# Mutations in an antibody Fv modelled against a pilus formation protein

The target was a pilus formation protein N-terminal domain-containing protein from Pseudomonadota.

Target sequence, possibly a single domain: MLLPAAAQAQGTPRNFPESALRGKLVVTLPPHVTLNGKPDRLSPGARIHDTANLLVLSGGLVNQELVVNYVRDGHGLIHEVWILTPQEAALKRPVKPT

Starting Fv, numbered sequentially along each chain: VH: EVQLQESGPSLVKPSQTLSLTCSVTGDSITDGLWNWIRKFPGNKLEYMGYITSEDITDYNPSLESRISITRDTSKNQYYLQLNSVTTEDTATYFCARLDWKGTNIYWGQGTTLTVSS VL: QAVVTQESALTTSPGETVTLTCRSSTGAVTTRHQTNWVQEKPDHLFTGLIGGTSIRMPGVPARFSGSLIGDKAALTITGAQTEDEAIYFCALILLNFWVFGGGTKLTVL

Predicted starting complex, target first:
Amino acid sequence: MLLPAAAQAQGTPRNFPESALRGKLVVTLPPHVTLNGKPDRLSPGARIHDTANLLVLSGGLVNQELVVNYVRDGHGLIHEVWILTPQEAALKRPVKPT
Amino acid sequence: EVQLQESGPSLVKPSQTLSLTCSVTGDSITDGLWNWIRKFPGNKLEYMGYITSEDITDYNPSLESRISITRDTSKNQYYLQLNSVTTEDTATYFCARLDWKGTNIYWGQGTTLTVSS
Amino acid sequence: QAVVTQESALTTSPGETVTLTCRSSTGAVTTRHQTNWVQEKPDHLFTGLIGGTSIRMPGVPARFSGSLIGDKAALTITGAQTEDEAIYFCALILLNFWVFGGGTKLTVL
């Protein structure tokens, strides 16, 4: 089922999971990426959403610097990615004591 | 009310680096999205890039090899650096603030920069 | 290359309703394109009017409204006034950045 962010298309920023982190992603050679300039990896079956919230293939994004929100899986690999609009990038990531 | 003011040289020679400052009053740059936009002769506007409150930058791909946007929160300023300029970089440069809702764009006054030998 | 297209010029009269349009070469303009309308007056005075397709900026007169009409974004001025003579730019998020239209010069006679 789609994430809450996918359901929030009309005229407002998407809602992202509270666990989502902010970073700059560059796909180098899938599944290899850099995150904030450091080597990292996409999980098998990782989902990347564009600014229209459509899924895009990592191979189509090679060498593009992308501001994203992302979530890691239980193995620490990047599992869900949202390429951000400028408005979404303006939103701070809340820090919640829980 | 938030106000943005560009400052920097009005003339830069080809191959040099353009450096501009945006001074912000009426709000803190520790929040929001801080942008650079330029207007060419002939009324074409180009979005250049931004810096976030978390120091994440994103740049127009056409400029990515030459552009840098930085900030100094202690001075409430953010900066544009554009390397290896040519006469095609002659434009009026604006800083602009976008709030988190994406509904308010506060434009600076603009500063005209000519690239000429 | 994605192109955003606006009417180059429009003429209206005080009290009339005029609509400016904003079209994308990539297809229909939707709310996800986050249409912004900005007004430029002499000496590079830029004022944001509408963001997020239809959200009026604080302090902007109620005669300005934003919408989607067919495949285009639209700025409607209901009851144009002489001070509305200006250049109006739209901007759309295409891919992950703002792309500006060429601007519409509105003349109010």
């Amino acid at each position: 089922m789609l994430l809450p962010a996918a359901a929030q298309a009309q005229g407002t920023p998407r809602n992202f999971p509270e666990s989502a982190l902010r970073g700059k992603l560059v796909v180098t050679l899938p599944p290899h990426v850099t995150l904030n300039g450091k080597p990292d990896r996409l999980s098998p079956g990782a989902r990347i959403h564009d600014t229209a919230n459509l899924l895009v293939l990592s191979g189509g994004l090679v060498n593009q610097e992308l501001v994203v929100n992302y979530v890691r899986d239980g193995h620490g690999l990047i599992h869900e990615v949202w390429i951000l609009t400028p408005q979404e990038a303006a939103l701070k990531r809340p820090v919640k004591p829980t | 009310e938030v106000q943005l003011q560009e400052s920097g040289p009005s003339l830069v020679k080809p191959s040099q680096t353009l450096s501009l400052t945006c001074s912000v009053t009426g709000d803190s740059i520790t929040d929001g999205l801080w942008n650079w936009i330029r207007k060419f002769p002939g009324n074409k506007l180009e979005y250049m890039g931004y810096i976030t409150s978390e120091d994440i930058t994103d740049y127009n791909p056409s400029l990515e090899s030459r552009i840098s946007i930085t900030r100094d929160t202690s001075k409430n300023q953010y900066y544009l650096q554009l390397n290896s300029v040519t006469t095609e970089d002659t434009a009026t440069y604006f800083c602009a603030r976008l709030d988190w809702k994406g509904t308010n764009i506060y434009w600076g006054q603009g500063t005209t920069l000519t690239v000429s030998s | 290359q994605a192109v955003v297209t606006q009417e180059s010029a429009l003429t209206t009269s005080p009290g009339e309703t005029v609509t400016l349009t904003c079209r994308s070469s990539t297809g229909a303009v939707t709310t996800r394109h986050q249409t912004n309308w900005v007004q430029e007056k002499p000496d590079h005075l830029f004022t944001g009017l509408i963001g997020g397709t239809s959200i009026r900026m604080p302090g902007v007169p109620a005669r300005f409204s934003g919408s989607l009409i067919g495949d285009k974004a639209a700025l409607t001025i209901t009851g144009a006034q002489t001070e509305d003579e200006a250049i109006y730019f739209c901007a759309l998020i295409l891919l992950n950045f703002w792309v500006f239209g060429g601007g519409t010069k509105l003349t109010v006679l």

All structures and binding effects described here were predicted by computation, and none was measured.

## Heavy E54D and I56S

The mutant combining heavy E54D and I56S ranked far lower than the starting design and yielded no reliable model of the complex. In CDR-H2, I56 had rested against target R22 and V67, while E54 only grazed target R22 and R93. Losing the isoleucine's hydrophobic bulk may have been costly, but the two effects could not be separated.

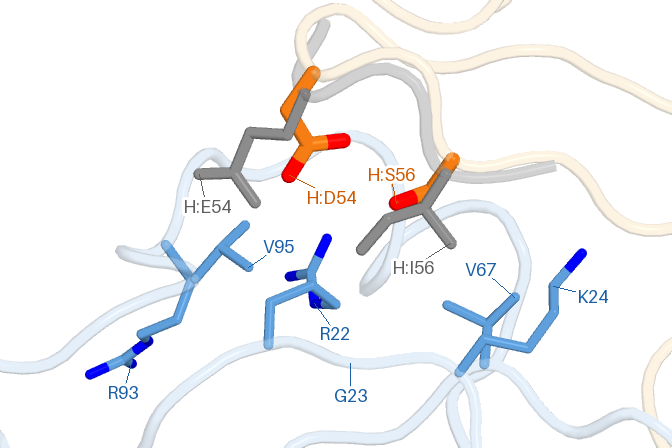
Heavy I56S and E54D near target R22, K24, V67 and R93, with old side chains gray, new ones orange and target residues blue. Throughout, dashed lines are the polar contacts of just the one model drawn; the text goes by what most predictions agree on, which may be fewer bonds.

## Heavy S53P and light Q34L

Heavy S53P with light Q34L ranked higher than the starting design, and this mutant became the current lead. In CDR-H2, proline settled against target K92, which serine had hardly reached, and neighboring heavy E54 gained a salt bridge to target R22 and a hydrogen bond to the target R93 backbone. In CDR-L1, leucine gave up glutamine's hydrogen bond to target Q87 but lay against both Q87 and G11. Proline may have stiffened its loop favorably, although neither mutation could be credited alone.

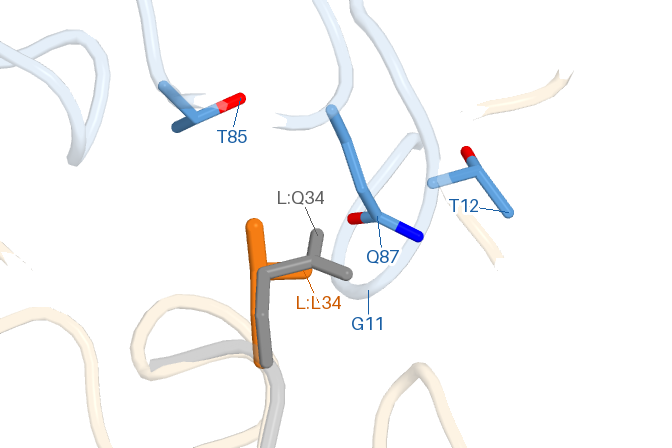
Light Q34L beside target G11, T85 and Q87.

## Heavy L33F

With heavy L33F, the design ranked far below the current lead. The CDR-H1 leucine had fitted against target P86, A89 and A90, whereas the phenylalanine mutant could not be placed with confidence. This helical patch of small side chains probably left too little room for a rigid aromatic ring.

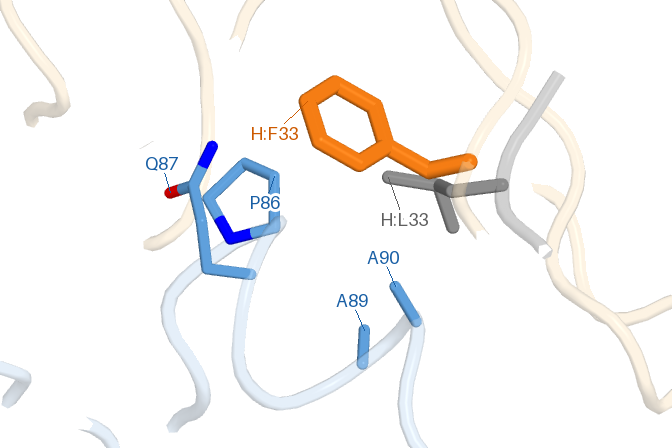
Heavy L33F beside target P86, Q87, A89 and A90.

## Heavy L33R and light W98F

Pairing heavy L33R with light W98F also ranked far worse, leaving the binding geometry uncertain. Arginine brought length and charge to the position facing nonpolar target P86, A89 and A90, and phenylalanine shrank the CDR-L3 ring that had covered target P86. Either could have been responsible.

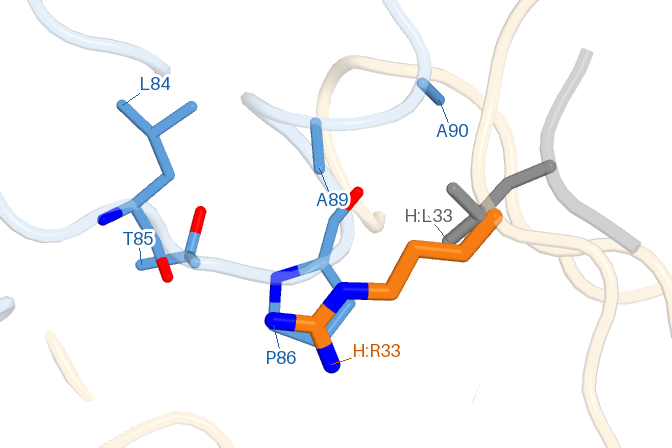
Heavy L33R, with the mutant laid onto the earlier design's pose, near target P86, A89 and A90.

## Heavy I56W

Heavy I56W ranked far lower and produced no trustworthy complex. Isoleucine had lain along target strand residues R22, G23, K24 and V67. Taken with the earlier serine mutant, this suggested a site suited to a medium-sized hydrophobic side chain.

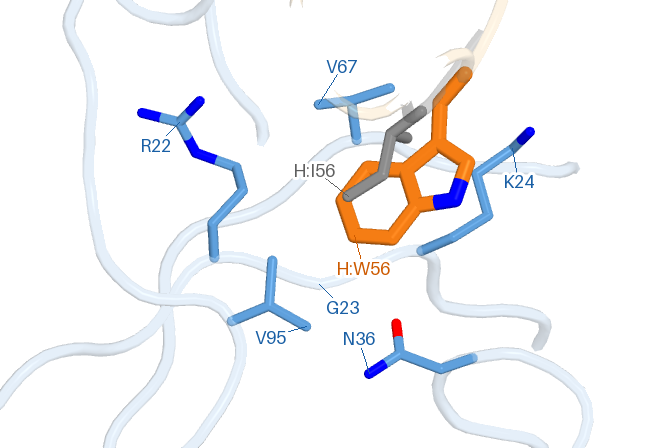
Heavy I56W beside target R22, G23, K24 and V67.

## Light I93F

Light I93F was predicted to boost binding and was carried forward. In CDR-L3, isoleucine had touched only target P86, while phenylalanine spanned target T51, T85 and P86, probably filling the space better. The pose also shifted: heavy G32 formed a backbone-to-backbone hydrogen bond with target A90, and heavy Y50 moved from target A89 to V67.

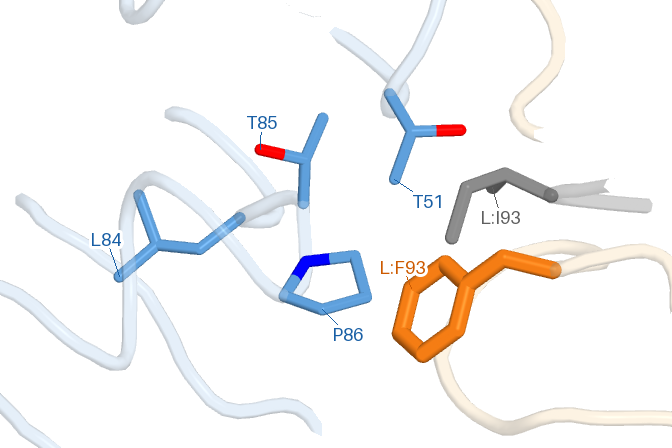
Light I93F among target T51, L84, T85 and P86.

## Heavy G32F and light T53Y

The modelled interaction got weaker with heavy G32F and light T53Y. In CDR-H1, phenylalanine lost glycine's backbone hydrogen bond to target A90, and in CDR-L2, tyrosine only brushed target Q10, which threonine had contacted. Heavy W100 also left target G11 and Q87. Neither ring appeared to find a useful surface.

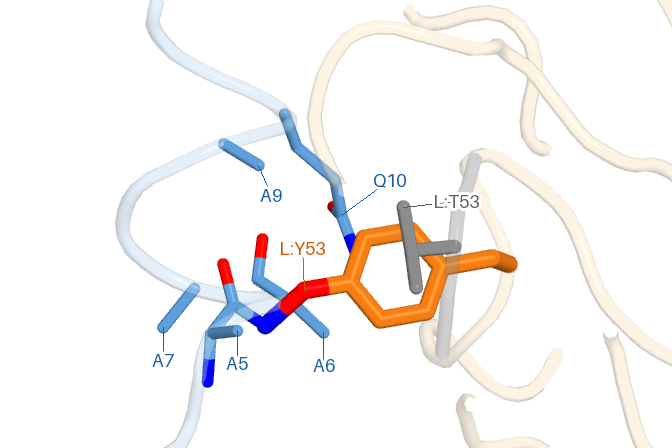
Light T53Y near target A6, A7, A9 and Q10.

## Heavy D58I

Heavy D58I was predicted to bind much more tightly, making this mutant the current lead. The CDR-H2 aspartate had sat against hydrophobic target V67, and isoleucine kept that contact while extending to target E65. Heavy E64 also no longer lay close to the like-charged target E65. The gain plausibly came from better nonpolar packing and less negative charge near that glutamate.

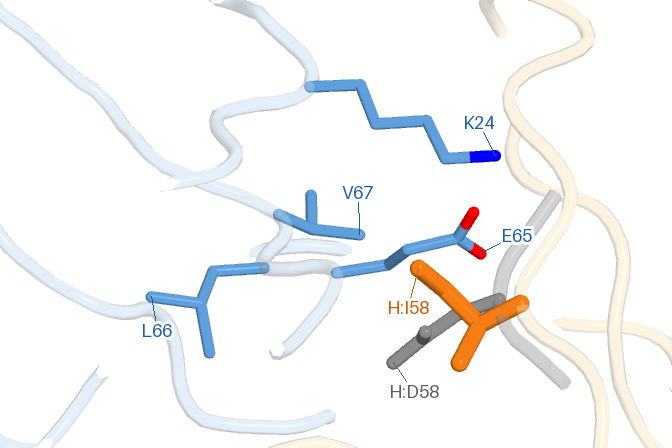
Heavy D58I beside target K24, E65, L66 and V67.

## Light L34I

Light L34I left the ranking essentially unchanged and was not kept. Leucine had contacted target Q10, G11, T85 and P86, and isoleucine retained only T85 and P86. The contacts near the target's N-terminus therefore seemed to contribute little.

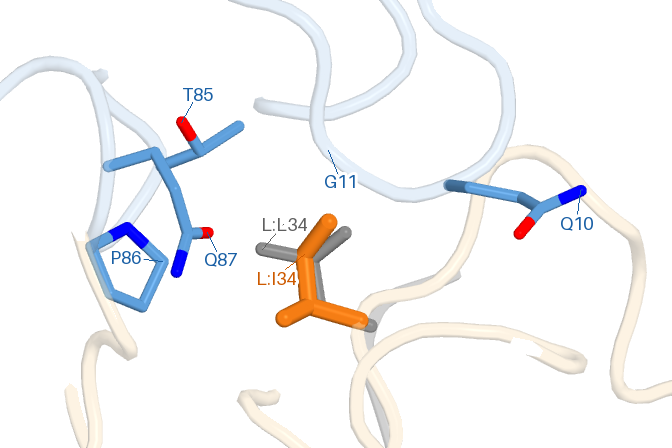
Light L34I among target Q10, G11, T85 and P86.

## Heavy G32K and T52V

Together, heavy G32K and T52V were predicted to diminish binding. Lysine preserved the backbone hydrogen bond to target A90, while valine, in CDR-H2, contacted target A89 in place of threonine's partner, V67. Heavy L33 lost target A89 and A90, suggesting that one or both mutations disturbed the fit against the helix.

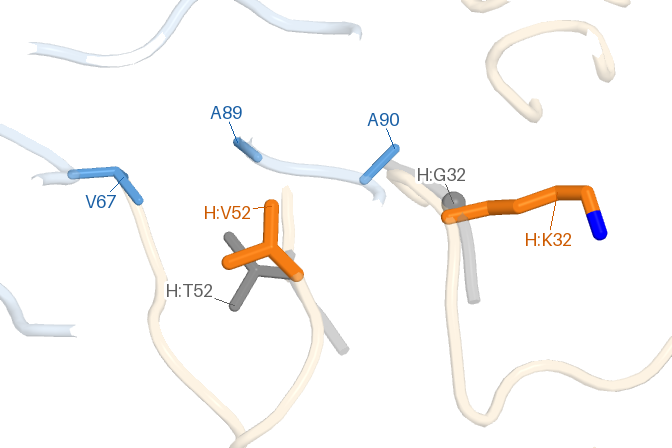
Heavy T52V and G32K near target V67, A89 and A90.

## Heavy K101R and light R32S

Heavy K101R with light R32S ranked level with the current lead, which was retained. In CDR-H3, arginine kept lysine's contact with target Q87 but not with P13. In CDR-L1, serine stayed against target A52 and added a backbone hydrogen bond to target T51. Both positions may have been tolerant, or small effects may have cancelled.

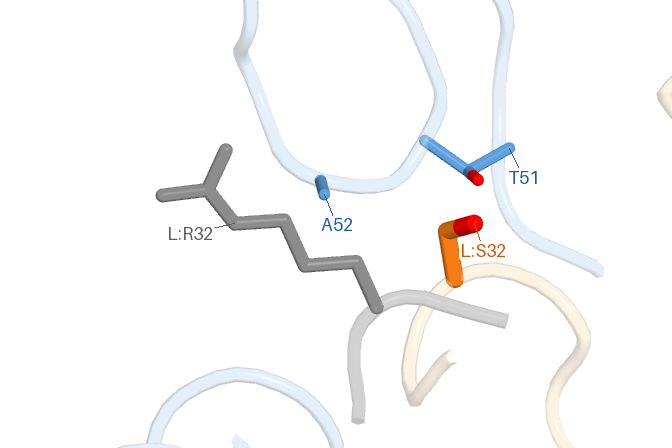
Light R32S beside target T51 and A52, with the old binder laid onto the new pose.

## Heavy E54D

On its own, heavy E54D ranked lower. Aspartate maintained the salt bridge to target R22 and the contact with K92, but lost target V95 and the hydrogen bond to the target R93 backbone. Charge alone seemed insufficient, and glutamate's extra methylene probably supplied the necessary reach.

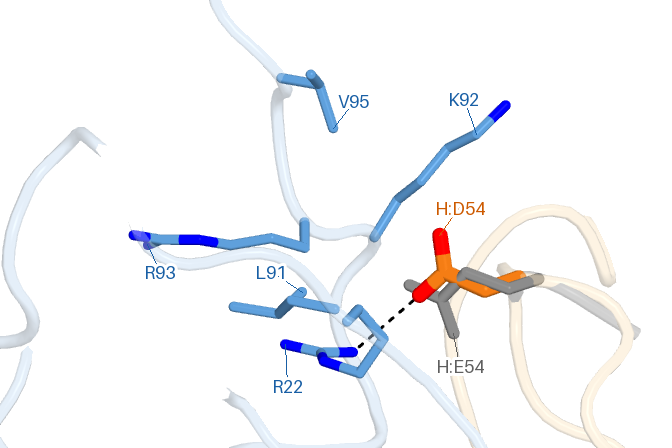
Heavy E54D beside target R22, K92, R93 and V95.

## Heavy P53E and K101L

The mutant carrying heavy P53E and K101L was predicted to bind much more weakly. Proline had rested on target A90 and K92. Glutamate lost A90 and formed a salt bridge with target R22, while heavy E54 lost its own. Leucine kept lysine's contacts with target P13 and Q87, so the CDR-H2 rearrangement was the likelier cause, though it was not isolated.

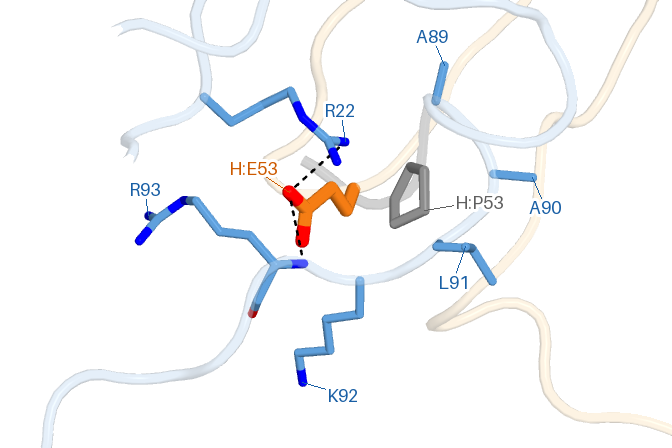
Heavy P53E near target R22, A90 and K92.

## Heavy P53E and E54D

Combining heavy P53E with E54D ranked far worse. Residue 53 kept target K92 but lost A90, and residue 54 only skimmed target R22, so neither carboxylate made the salt bridge. The drop exceeded that for E54D alone, suggesting an additional cost of replacing proline with glutamate.

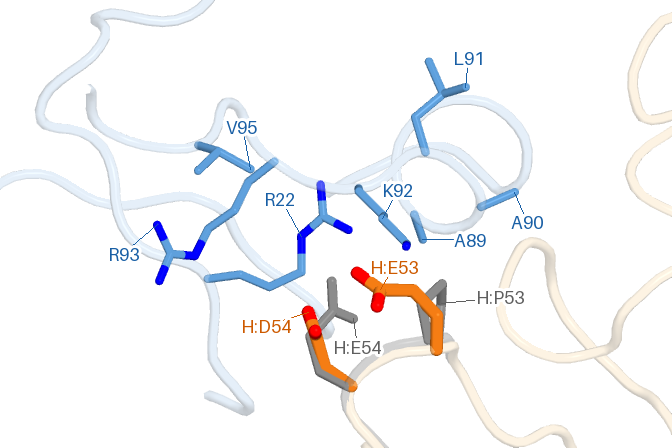
Heavy E54D and P53E near target R22, A90, K92 and R93.

## Light R32Y

Light R32Y made no clear difference to predicted binding and was set aside. Tyrosine kept arginine's contact with target A52 and added A9, while light L34, T53 and I55 all lost target Q10. As with serine, the position appeared not to need a positive charge.

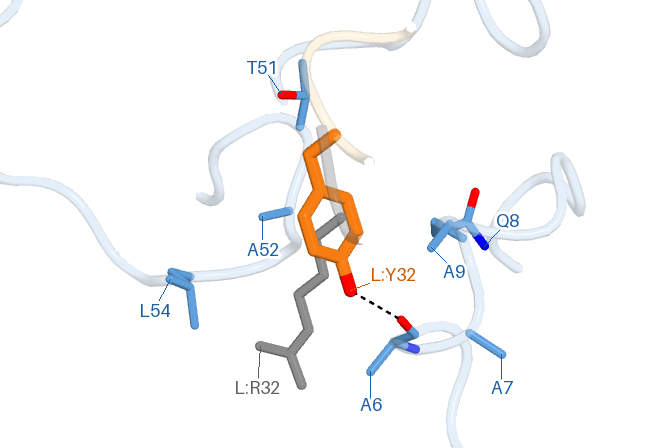
Light R32Y near target A9, T51 and A52.

## Light F93I

Reverting to isoleucine with light F93I made the modelled interaction much weaker. The smaller side chain held target P86 but no longer reached T51, and heavy E64 again approached target E65. The aromatic ring probably helped to set the orientation of the whole Fv.

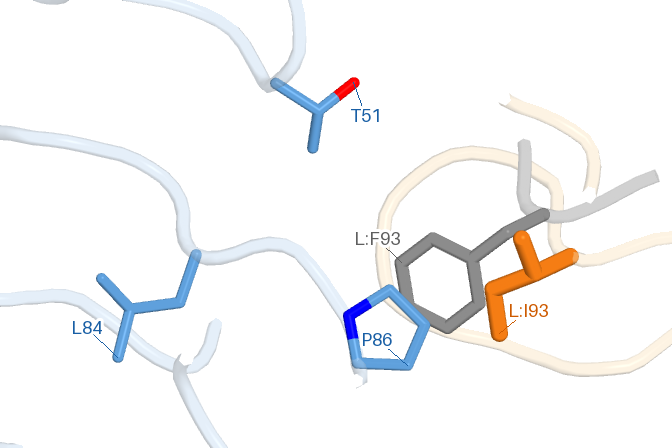
Light F93I beside target T51, L84 and P86.

## Light F93W

Light F93W ranked about the same as the current lead, so phenylalanine stayed. Tryptophan kept target P86, exchanged target T51 for T85, and hydrogen-bonded to the target L84 backbone. The site thus seemed to favor aromatic bulk without requiring contact with T51 itself.

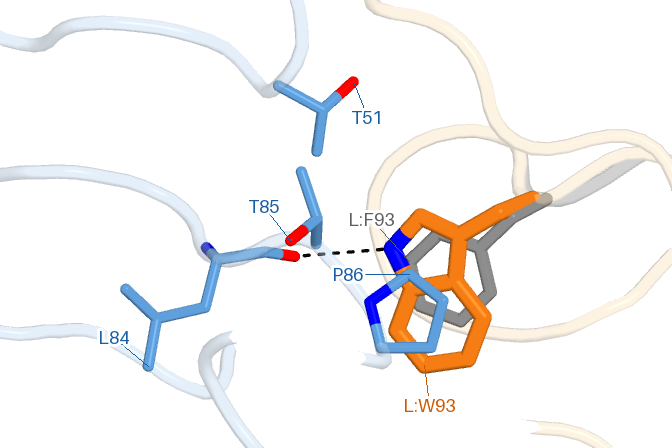
Light F93W among target T51, L84, T85 and P86.

## Heavy P53E and light N96Y

Heavy P53E with light N96Y ranked far lower. In CDR-L3, tyrosine traded asparagine's hydrogen bond to the target E65 backbone for contacts with target D50, T51, L61, L66 and I83. The new glutamate engaged target R22 and the R93 backbone, but the pose shifted, and heavy E54 lost its packing against R22. Every mutant containing P53E had fallen sharply, so the tyrosine's own effect remained unknown.

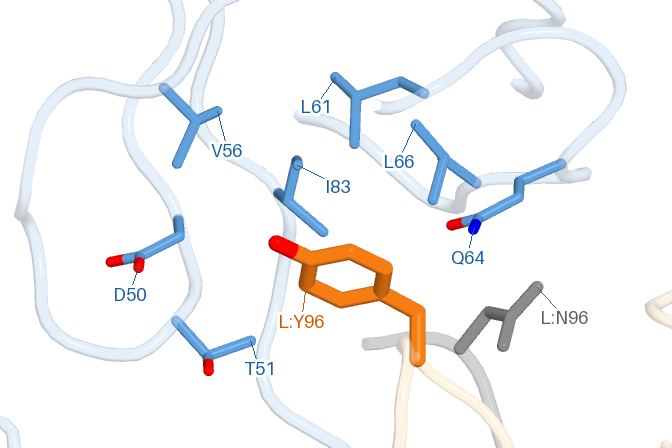
Light N96Y among target D50, T51, L61, L66 and I83.

## Final design and interface preferences

The best design carried heavy S53P and D58I with light Q34L and I93F. It ranked far higher than the starting Fv, and its interface was predicted with confidence.

Final sequence: VH: EVQLQESGPSLVKPSQTLSLTCSVTGDSITDGLWNWIRKFPGNKLEYMGYITPEDITIYNPSLESRISITRDTSKNQYYLQLNSVTTEDTATYFCARLDWKGTNIYWGQGTTLTVSS VL: QAVVTQESALTTSPGETVTLTCRSSTGAVTTRHLTNWVQEKPDHLFTGLIGGTSIRMPGVPARFSGSLIGDKAALTITGAQTEDEAIYFCALFLLNFWVFGGGTKLTVL

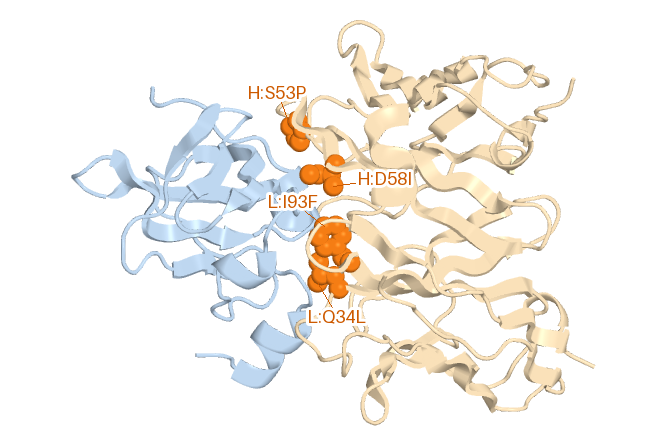
The final complex, with the target pale blue, the binder pale orange and side chains that differ from the start shown as orange spheres.

The predictions favored close nonpolar packing on two parts of the target. Around target P86, A89 and A90, they favored leucine at heavy 33 and an aromatic residue, phenylalanine or tryptophan, at light 93, with either leucine or isoleucine at light 34. Along target R22 to K24, E65 and V67, they favored isoleucine at heavy 56 and 58. Between these patches, the preferred arrangement had proline at heavy 53 against target A90 and K92, and glutamate at heavy 54 reaching both target R22 and the R93 backbone. Light 32 tolerated varied side chains.

The models argued against large aromatic rings at heavy 33 and 56, aspartate at heavy 54 or 58, and isoleucine at light 93. Glutamate at heavy 53 and larger residues at heavy 32 were also disfavored, although these were only tested alongside other mutations.